# Fitting a minibinder to the β-sheet of an ester cyclase

How does a small protein get a grip on a β-sheet? The site on our target, an ester cyclase from Actinomycetes, posed a mixed chemical problem. Its strands carried nonpolar side chains, which tend to hide from water, alongside charged side chains and backbone amides, which give up water readily only in exchange for a polar partner.

Here is the target sequence: MARLVRAGELEVSGEDQAEAATYFDTEKFRFHGADGFESDFAGLTAYFASVREAFDDRAIRRGIVVAEDDHLACQTWIEGTFAREFTQSPVGPLPPNGKRVVFDLINIFRFDDRGRLVEEWVRNDSRSLLRQLGAEGS

And here is the starting minibinder, 78 residues long: SEARRIRQALLMPAAIRAFRILRPPGDGIRGRLRIAEPVRDGDLVSAPVTLTYTDPRTGEERTETFTVSTRVSDLRRQ

This is the structural model for those sequences.
Amino acid sequence: MARLVRAGELEVSGEDQAEAATYFDTEKFRFHGADGFESDFAGLTAYFASVREAFDDRAIRRGIVVAEDDHLACQTWIEGTFAREFTQSPVGPLPPNGKRVVFDLINIFRFDDRGRLVEEWVRNDSRSLLRQLGAEGS
Amino acid sequence: SEARRIRQALLMPAAIRAFRILRPPGDGIRGRLRIAEPVRDGDLVSAPVTLTYTDPRTGEERTETFTVSTRVSDLRRQ
């Protein structure tokens, strides 16, 4: 759990990316995002880079955690101020709106027998996220 | 294998239900899920799930049981 928390903090902050990579099996890692987004470790890294480019004052926190065998499921919130173009938004590039945005997520992580991250699934409320980003006009 | 993919697909709905059960006051509650043997009926796959956690108010271990399901057709689109 501590390694998972640290890995998320580094990906959101952009600090110590060499350390962040050590928590993954970077060759085998697979990411299954919301709305059919799929990537490997390089793709996940690029996605977080686009988040850092678009959002200021970023933070990540976890809530309830449940374990099932070699999986962990947890509640996650990633927050930031939407200050620059978000090129990898769910609908492609979006202009900023200056608002505080909260990615309200459920993550499931799978670990190998050495405790490295090898697979991740994410779900969100896409309608809520798009509304916060100004993409639905609600 | 298909059996493994089915169990993984049931974990997200199981986690969602567990988070609703565990939403009493206080973050940081940890639980364990056990997904029992899934049963398939056509396109529907269902499994009993046991959630075990420590009640933060009393310190007692509690167990909740519920059923989750998914569609086999949804697995093939992944």

Every structure and every change in binding you will meet was predicted by computation, and none was measured. Each step mutated the best design so far, which I'll call the baseline, and was compared with it.

## The binder's first strand and the helix beside it

Step 1 combined Ala18→Val and Gly31→Glu. Binder Ala18, in the first helix, grazed target Val66, while Gly31, in the first strand, made backbone hydrogen bonds with target Val65 and Ala67. Now, when it came to this pair, predicted binding got far worse. No reliable complex emerged, so there were no new contacts to tell us which mutation mattered.

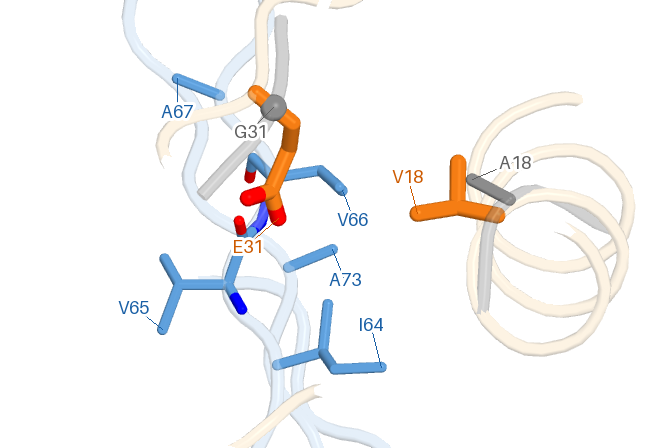
Gly31→Glu and Ala18→Val are overlaid on the baseline pose, with old side chains gray, new ones orange, and target residues, including Val65, Val66 and Ala67, blue. In every panel, a dashed line is a polar contact in that particular model; the text goes by what most predictions agree on, which may be fewer bonds.

Step 2 brought Gln8→Ile, Ala15→Asp and Leu51→Tyr. In the binder's helix, Gln8 rested on target Trp121 and Ala15 brushed target Val66 and Ala73; Leu51, in its third strand, just reached Val66. The predicted outcome, against the baseline, was a large loss. The binder could not be placed with confidence. Burying an aspartate's charge may have been costly, but that mutation was never tried alone.

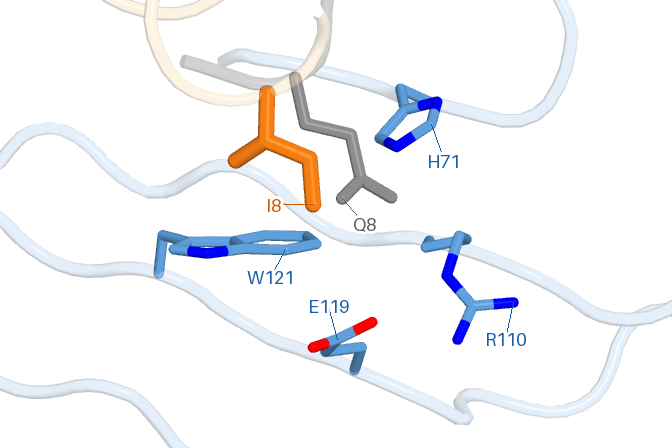
Gln8→Ile is overlaid on the baseline pose near target His71, Arg110, Glu119 and Trp121.

Step 3 was Leu33→Arg. This leucine, in the binder's first strand, lay against target Val66 and Glu68 and hydrogen-bonded through its backbone to Ala67. The calculation suggested far poorer binding, with no dependable pose. You might have expected arginine to suit the glutamate, but covering the valine with a compact nonpolar group probably mattered more.

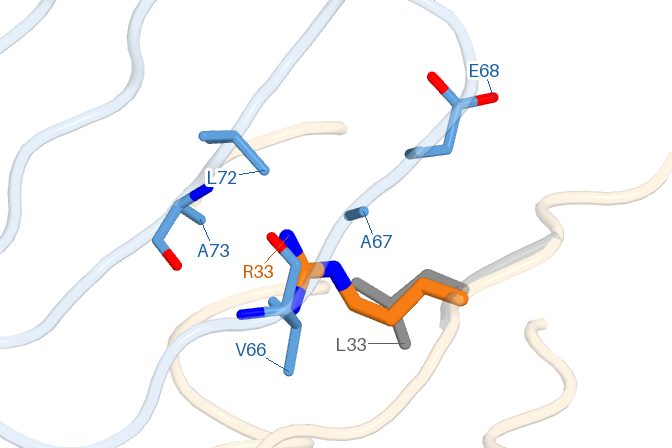
Leu33→Arg is overlaid on the baseline pose beside target Val66, Ala67 and Glu68.

Step 4, Gly31→Ile, replaced the glycine whose backbone paired with target Val65 and Ala67. In this binder, the mutation sharply reduced predicted binding, and the model settled on no convincing arrangement. Glycine's side chain is just a hydrogen, so a bulky, branched replacement plausibly kept the strands apart.

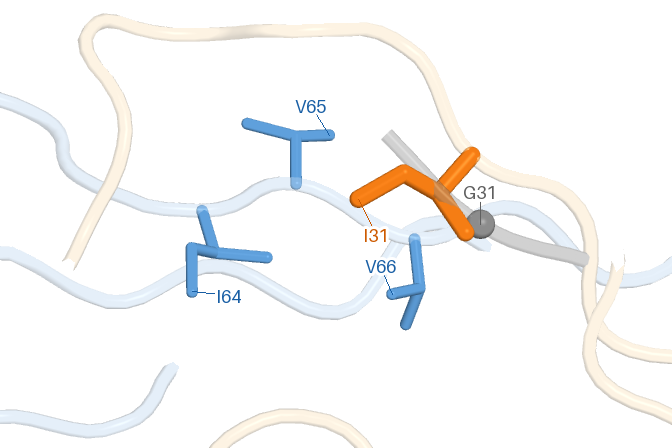
Gly31→Ile appears with target Ile64, Val65 and Val66.

Step 5 was Leu51→Trp, at the binder position that only skimmed target Val66. When it came to this mutation, modelled binding got much worse. There was no trustworthy complex to explain why, though so large a ring may have disturbed the binder's own packing.

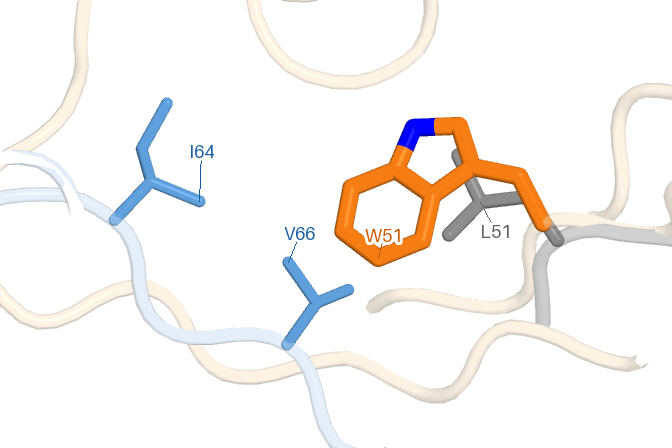
Leu51→Trp appears with target Ile64 and Val66.

Step 6, Leu33→Tyr, returned to the leucine covering target Val66 and Glu68. Set against the baseline, the computed outcome was a large loss. Yet tyrosine touched those same residues and kept the backbone bond to target Ala67, so the contacts did not explain it. Taken with the arginine result, this hinted at a preference for leucine's size and nonpolar character.

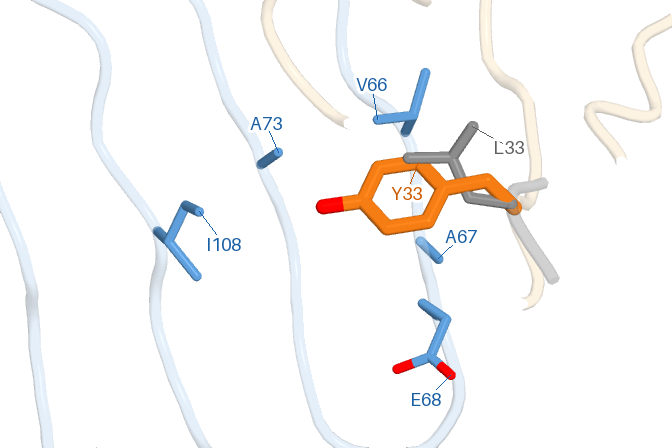
Leu33→Tyr is shown among target residues including Val66, Ala67 and Glu68.

Step 7 joined Arg4→His with Gly31→Ala. Arg4, early in the binder's helix, sat near another positive charge, target Arg110, and Gly31 paired with target Val65 and Ala67. The prediction pointed to poorer binding. His4 had no lasting contact with the target, while Ala31 preserved the backbone pairing. Any relief of charge repulsion was apparently outweighed, though either mutation could have been responsible. The starting design was still the baseline.

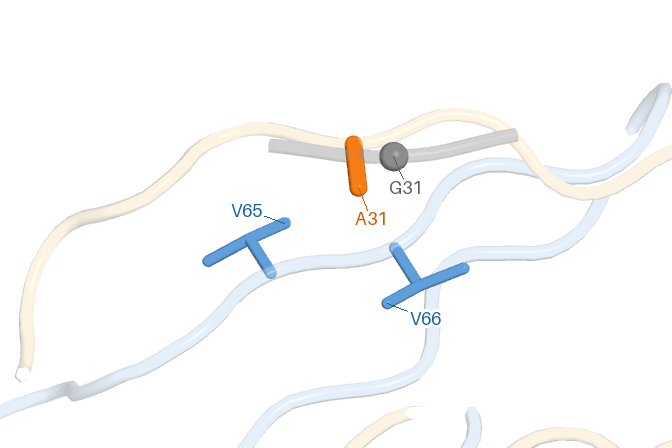
Gly31→Ala is shown beside target Val65 and Val66.

Step 8 was Ile29→Ala, in the loop leading into the binder's first strand, where isoleucine's backbone hydrogen-bonded to target Val65. In this binder, the mutation boosted predicted binding, and it entered the baseline. Alanine made the same backbone bond, so that contact offered no explanation. Perhaps the smaller side chain let the loop settle more comfortably.

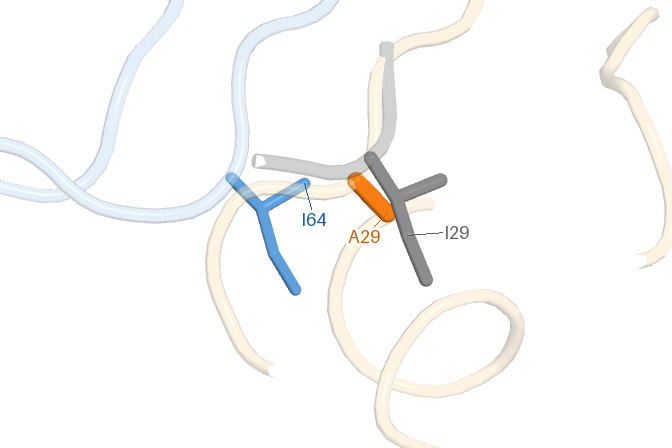
Ile29→Ala is shown near target Ile64.

## The face of the target's sheet and its margins

Step 9 paired Ala15→Val with Leu51→Met. Both old residues lightly touched target Val66, and Ala15 also grazed target Ala73. Now, with this pair, predicted binding stayed about where it was, and so did the baseline. Val15 nestled against target Ala73 and Ile108, while Met51 made no persistent contact. Elsewhere, binder Ile16 lost its packing against target Ile106, and binder Arg7 and Ile35 lost their hold on target Glu68. The gains and losses may have cancelled.

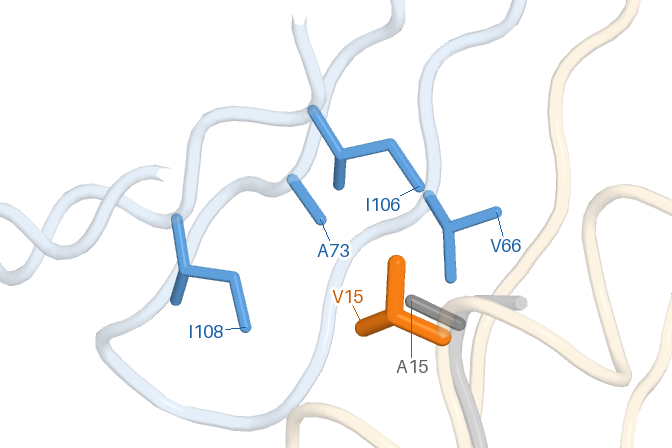
Ala15→Val appears with target Val66, Ala73, Ile106 and Ile108.

Step 10 combined Ala18→Arg, Arg23→Met and Gly31→Val. From the binder's helix, Ala18 brushed target Val66 and Arg23 brushed target Ile64; Gly31 paired with the target's strand. The predicted result, relative to the baseline, was a heavy loss. No credible pose remained. Branched valine might have crowded position 31, as I suggested for isoleucine, but the helix mutations could also have contributed.

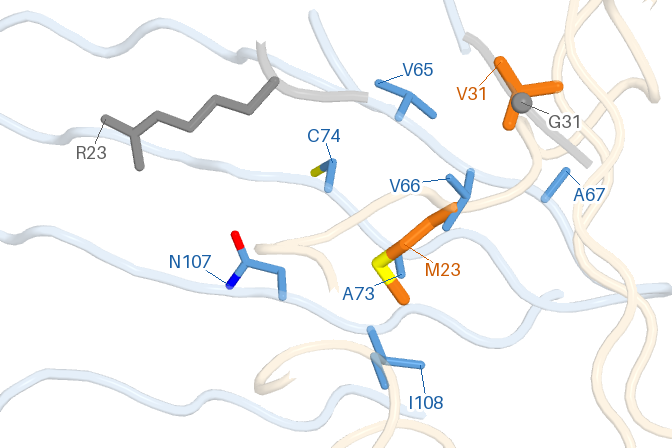
Gly31→Val and Arg23→Met are overlaid on the baseline pose with target residues including Val65, Val66 and Ala67.

Step 11 made Ala18→Leu and Ile35→Leu. Ala18 just reached target Val66, and Ile35, in the binder's first strand, leaned on target Glu68. Modelling suggested far poorer binding and left the binder's placement uncertain. Every variant that enlarged Ala18 had fared badly, which hinted at limited room there, though each carried other mutations too.

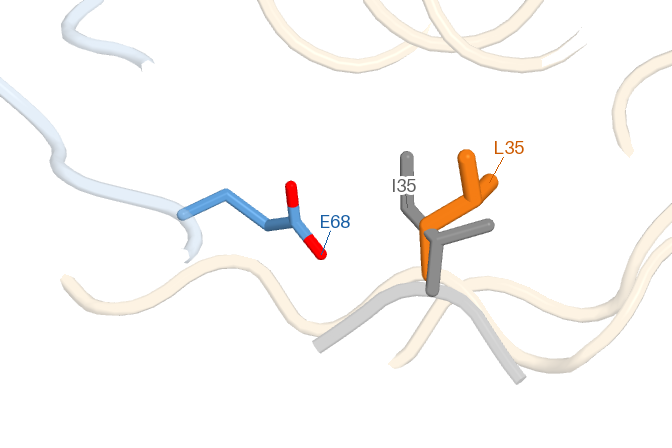
Ile35→Leu is shown beside target Glu68.

Step 12 was Met12→Phe, where the binder's helix lay across target Ile106, Ile108 and Arg123. In this binder, the mutation did not appreciably alter predicted binding, and it was not kept. The ring retained those neighbours and also reached target Trp121 and Val122. Broader contact was apparently not enough by itself.

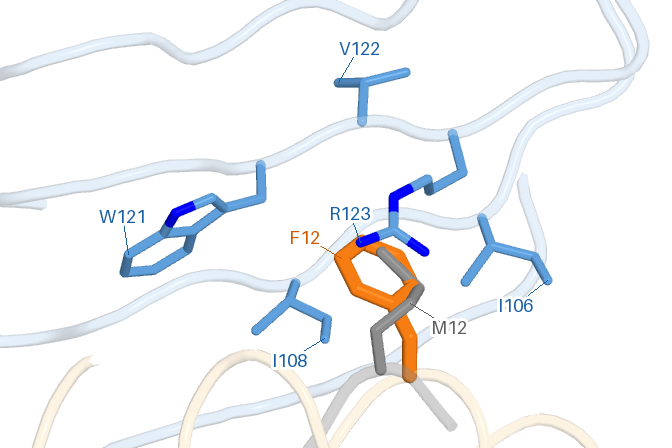
Met12→Phe appears with target Ile106, Ile108, Trp121, Val122 and Arg123.

Step 13 tried Gln8→Ile alone, one helical turn away, where glutamine rested on target Trp121. When it came to this mutation, computed binding stayed roughly level, and the baseline stood. Isoleucine touched target Ile108 as well as Trp121, and binder Arg7 gained salt bridges to target Asp69 and Asp70 and a hydrogen bond to His71. The contacts did not reveal why no benefit followed.

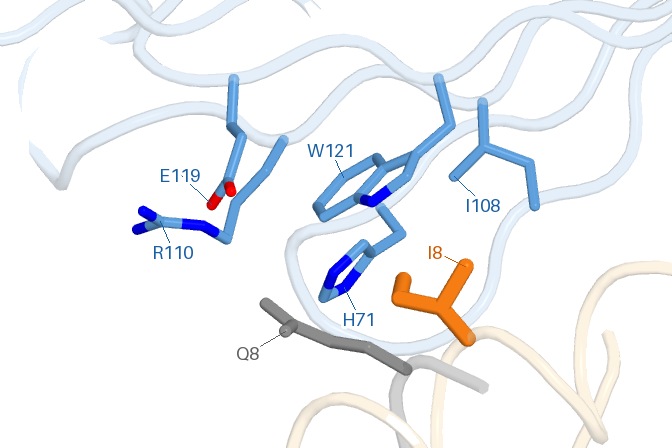
Gln8→Ile is shown among target residues including His71, Ile108 and Trp121.

## The binder's tail and first helix

Step 14, Gln78→Pro, changed the binder's C-terminal residue, which had no regular contact with the target. Compared with the baseline, the predicted outcome was a wash, and glutamine stayed. Proline found no partner either, presumably because the tail lay outside the interface.

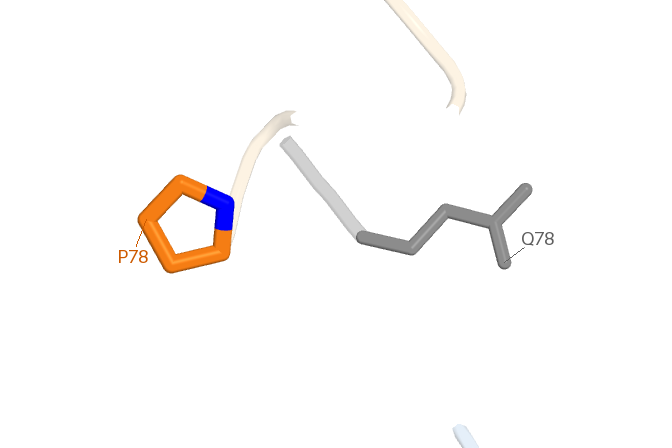
Gln78→Pro is shown with the old binder overlaid on the new pose and no target residue near enough to draw.

Step 15 put Gln8→Ile and Met12→Phe together, replacing the glutamine on target Trp121 and the methionine on target Ile106, Ile108 and Arg123. The calculation suggested better binding, and both mutations joined the baseline.

Ile8 and Phe12 now both pressed on target Ile108 and Trp121, with Phe12 also covering Ile106 and Arg123. Binder Arg4 came to lie against target Arg110, and binder Arg7 gained salt bridges to target Asp69 and Asp70. Remember that neither mutation had helped alone. Together, on the same face of the helix, they probably formed a continuous nonpolar surface that excluded water more fully.

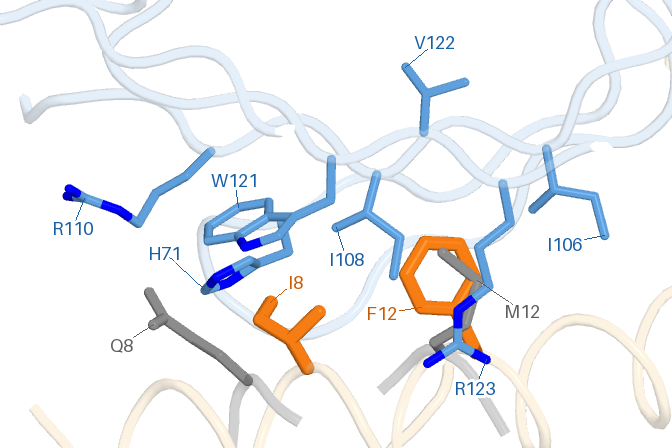
Met12→Phe and Gln8→Ile appear with target residues including Ile106, Ile108, Trp121 and Arg123.

## The target's acidic turn and the binder's loop

Step 16 combined Arg7→His, Asp27→Glu and Gly31→Ala. Binder Arg7 formed salt bridges with target Glu68, Asp69 and Asp70, and both touched and hydrogen-bonded to His71. Asp27, in the binder's loop, made a salt bridge with target Arg61 and lay against Gly63, while binder Gly31 paired with target Val65 and Ala67. In this binder, the trio left predicted binding essentially unaltered, and none was carried forward.

His7 offered only a hydrogen bond to target Glu68, Glu27 had no stable partner, Ala31 bonded only to target Ala67, and binder Ile35 slipped off Glu68. Those losses did not account for a level result, although exposed salt bridges often contribute little because water competes for the charges.

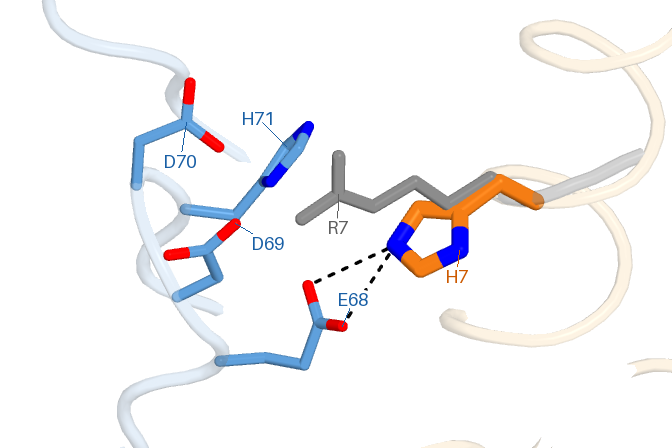
Arg7→His is shown with target Glu68, Asp69, Asp70 and His71.

Step 17 made Pro25→Leu, Ala29→Ile and Arg30→Phe. Pro25, at the end of the binder's helix, had no consistent target contact. In the following loop, Ala29 bonded through its backbone to target Val65, and Arg30 rested on target Met1. Now, when it came to these mutations, predicted binding got better, and all were kept.

Phe30 lay against target Val65, Ala67 and Leu72. Leu25 still had no lasting partner, the restored Ile29 only skimmed target Ile64 and Val65, and binder Asp27 lost its salt bridge to target Arg61. An aromatic ring covering a nonpolar patch seemed the likeliest explanation, but no variant separated it from its companions.

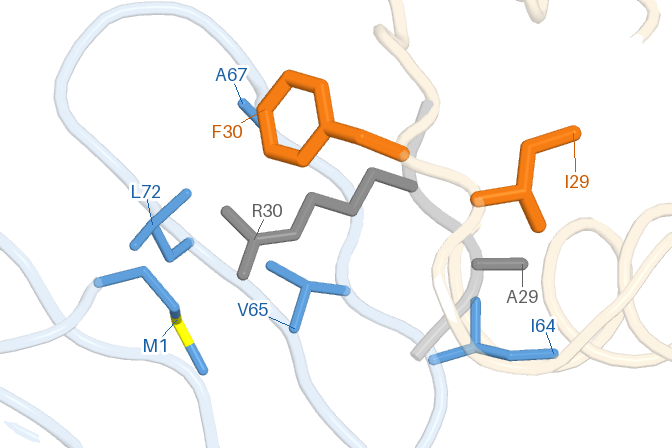
Arg30→Phe and Ala29→Ile appear with target Met1, Ile64, Val65, Ala67 and Leu72.

## The interface as a whole

That step gave the best design overall, predicted to bind far better than the start, with a confidently modelled interface. Because position 29 had returned to isoleucine, its net mutations were Gln8→Ile, Met12→Phe, Pro25→Leu and Arg30→Phe.

Here is its sequence: SEARRIRIALLFPAAIRAFRILRPLGDGIFGRLRIAEPVRDGDLVSAPVTLTYTDPRTGEERTETFTVSTRVSDLRRQ

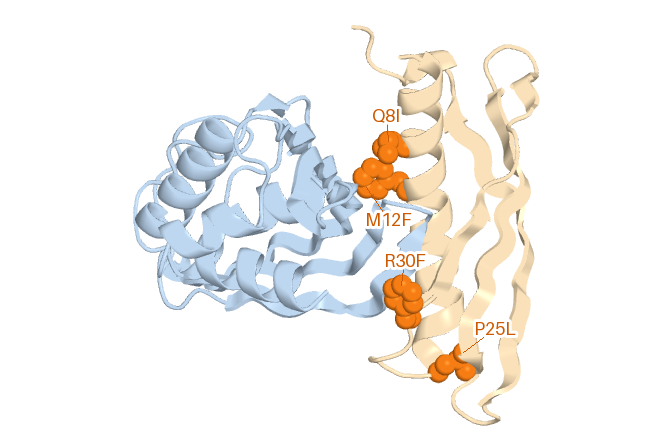
The whole final complex shows the target in pale blue and the binder in pale orange, with side chains that differ from the start as orange spheres.

So what did this target want? On the face of its sheet, the predictions favored a nonpolar helix surface, with binder Ile8 and Phe12 together covering target Ile108 and Trp121. Binder Leu11, Ile16, Phe19 and Leu22, never varied, extended that surface across target Ile106 to Ile64. Binder Arg7 complemented the target's acidic Glu68, Asp69 and Asp70, although those salt bridges appeared dispensable in one combination.

Along the sheet's edge, the predictions favored backbone pairing with target Val65 and Ala67, glycine at binder position 31 and leucine at 33. They also favored a loop carrying Phe30 over target Val65, Ala67 and Leu72, with the caution that it arrived in company.

They argued against arginine or tyrosine at binder position 33, tryptophan at 51 and isoleucine at 31. Less certainly, since the mutations came in groups, they disfavored other residues larger than alanine at 31, extra bulk at 18 and aspartate at 15. In short, they favored keeping the paired strands uncrowded and covering the nonpolar surface on either side.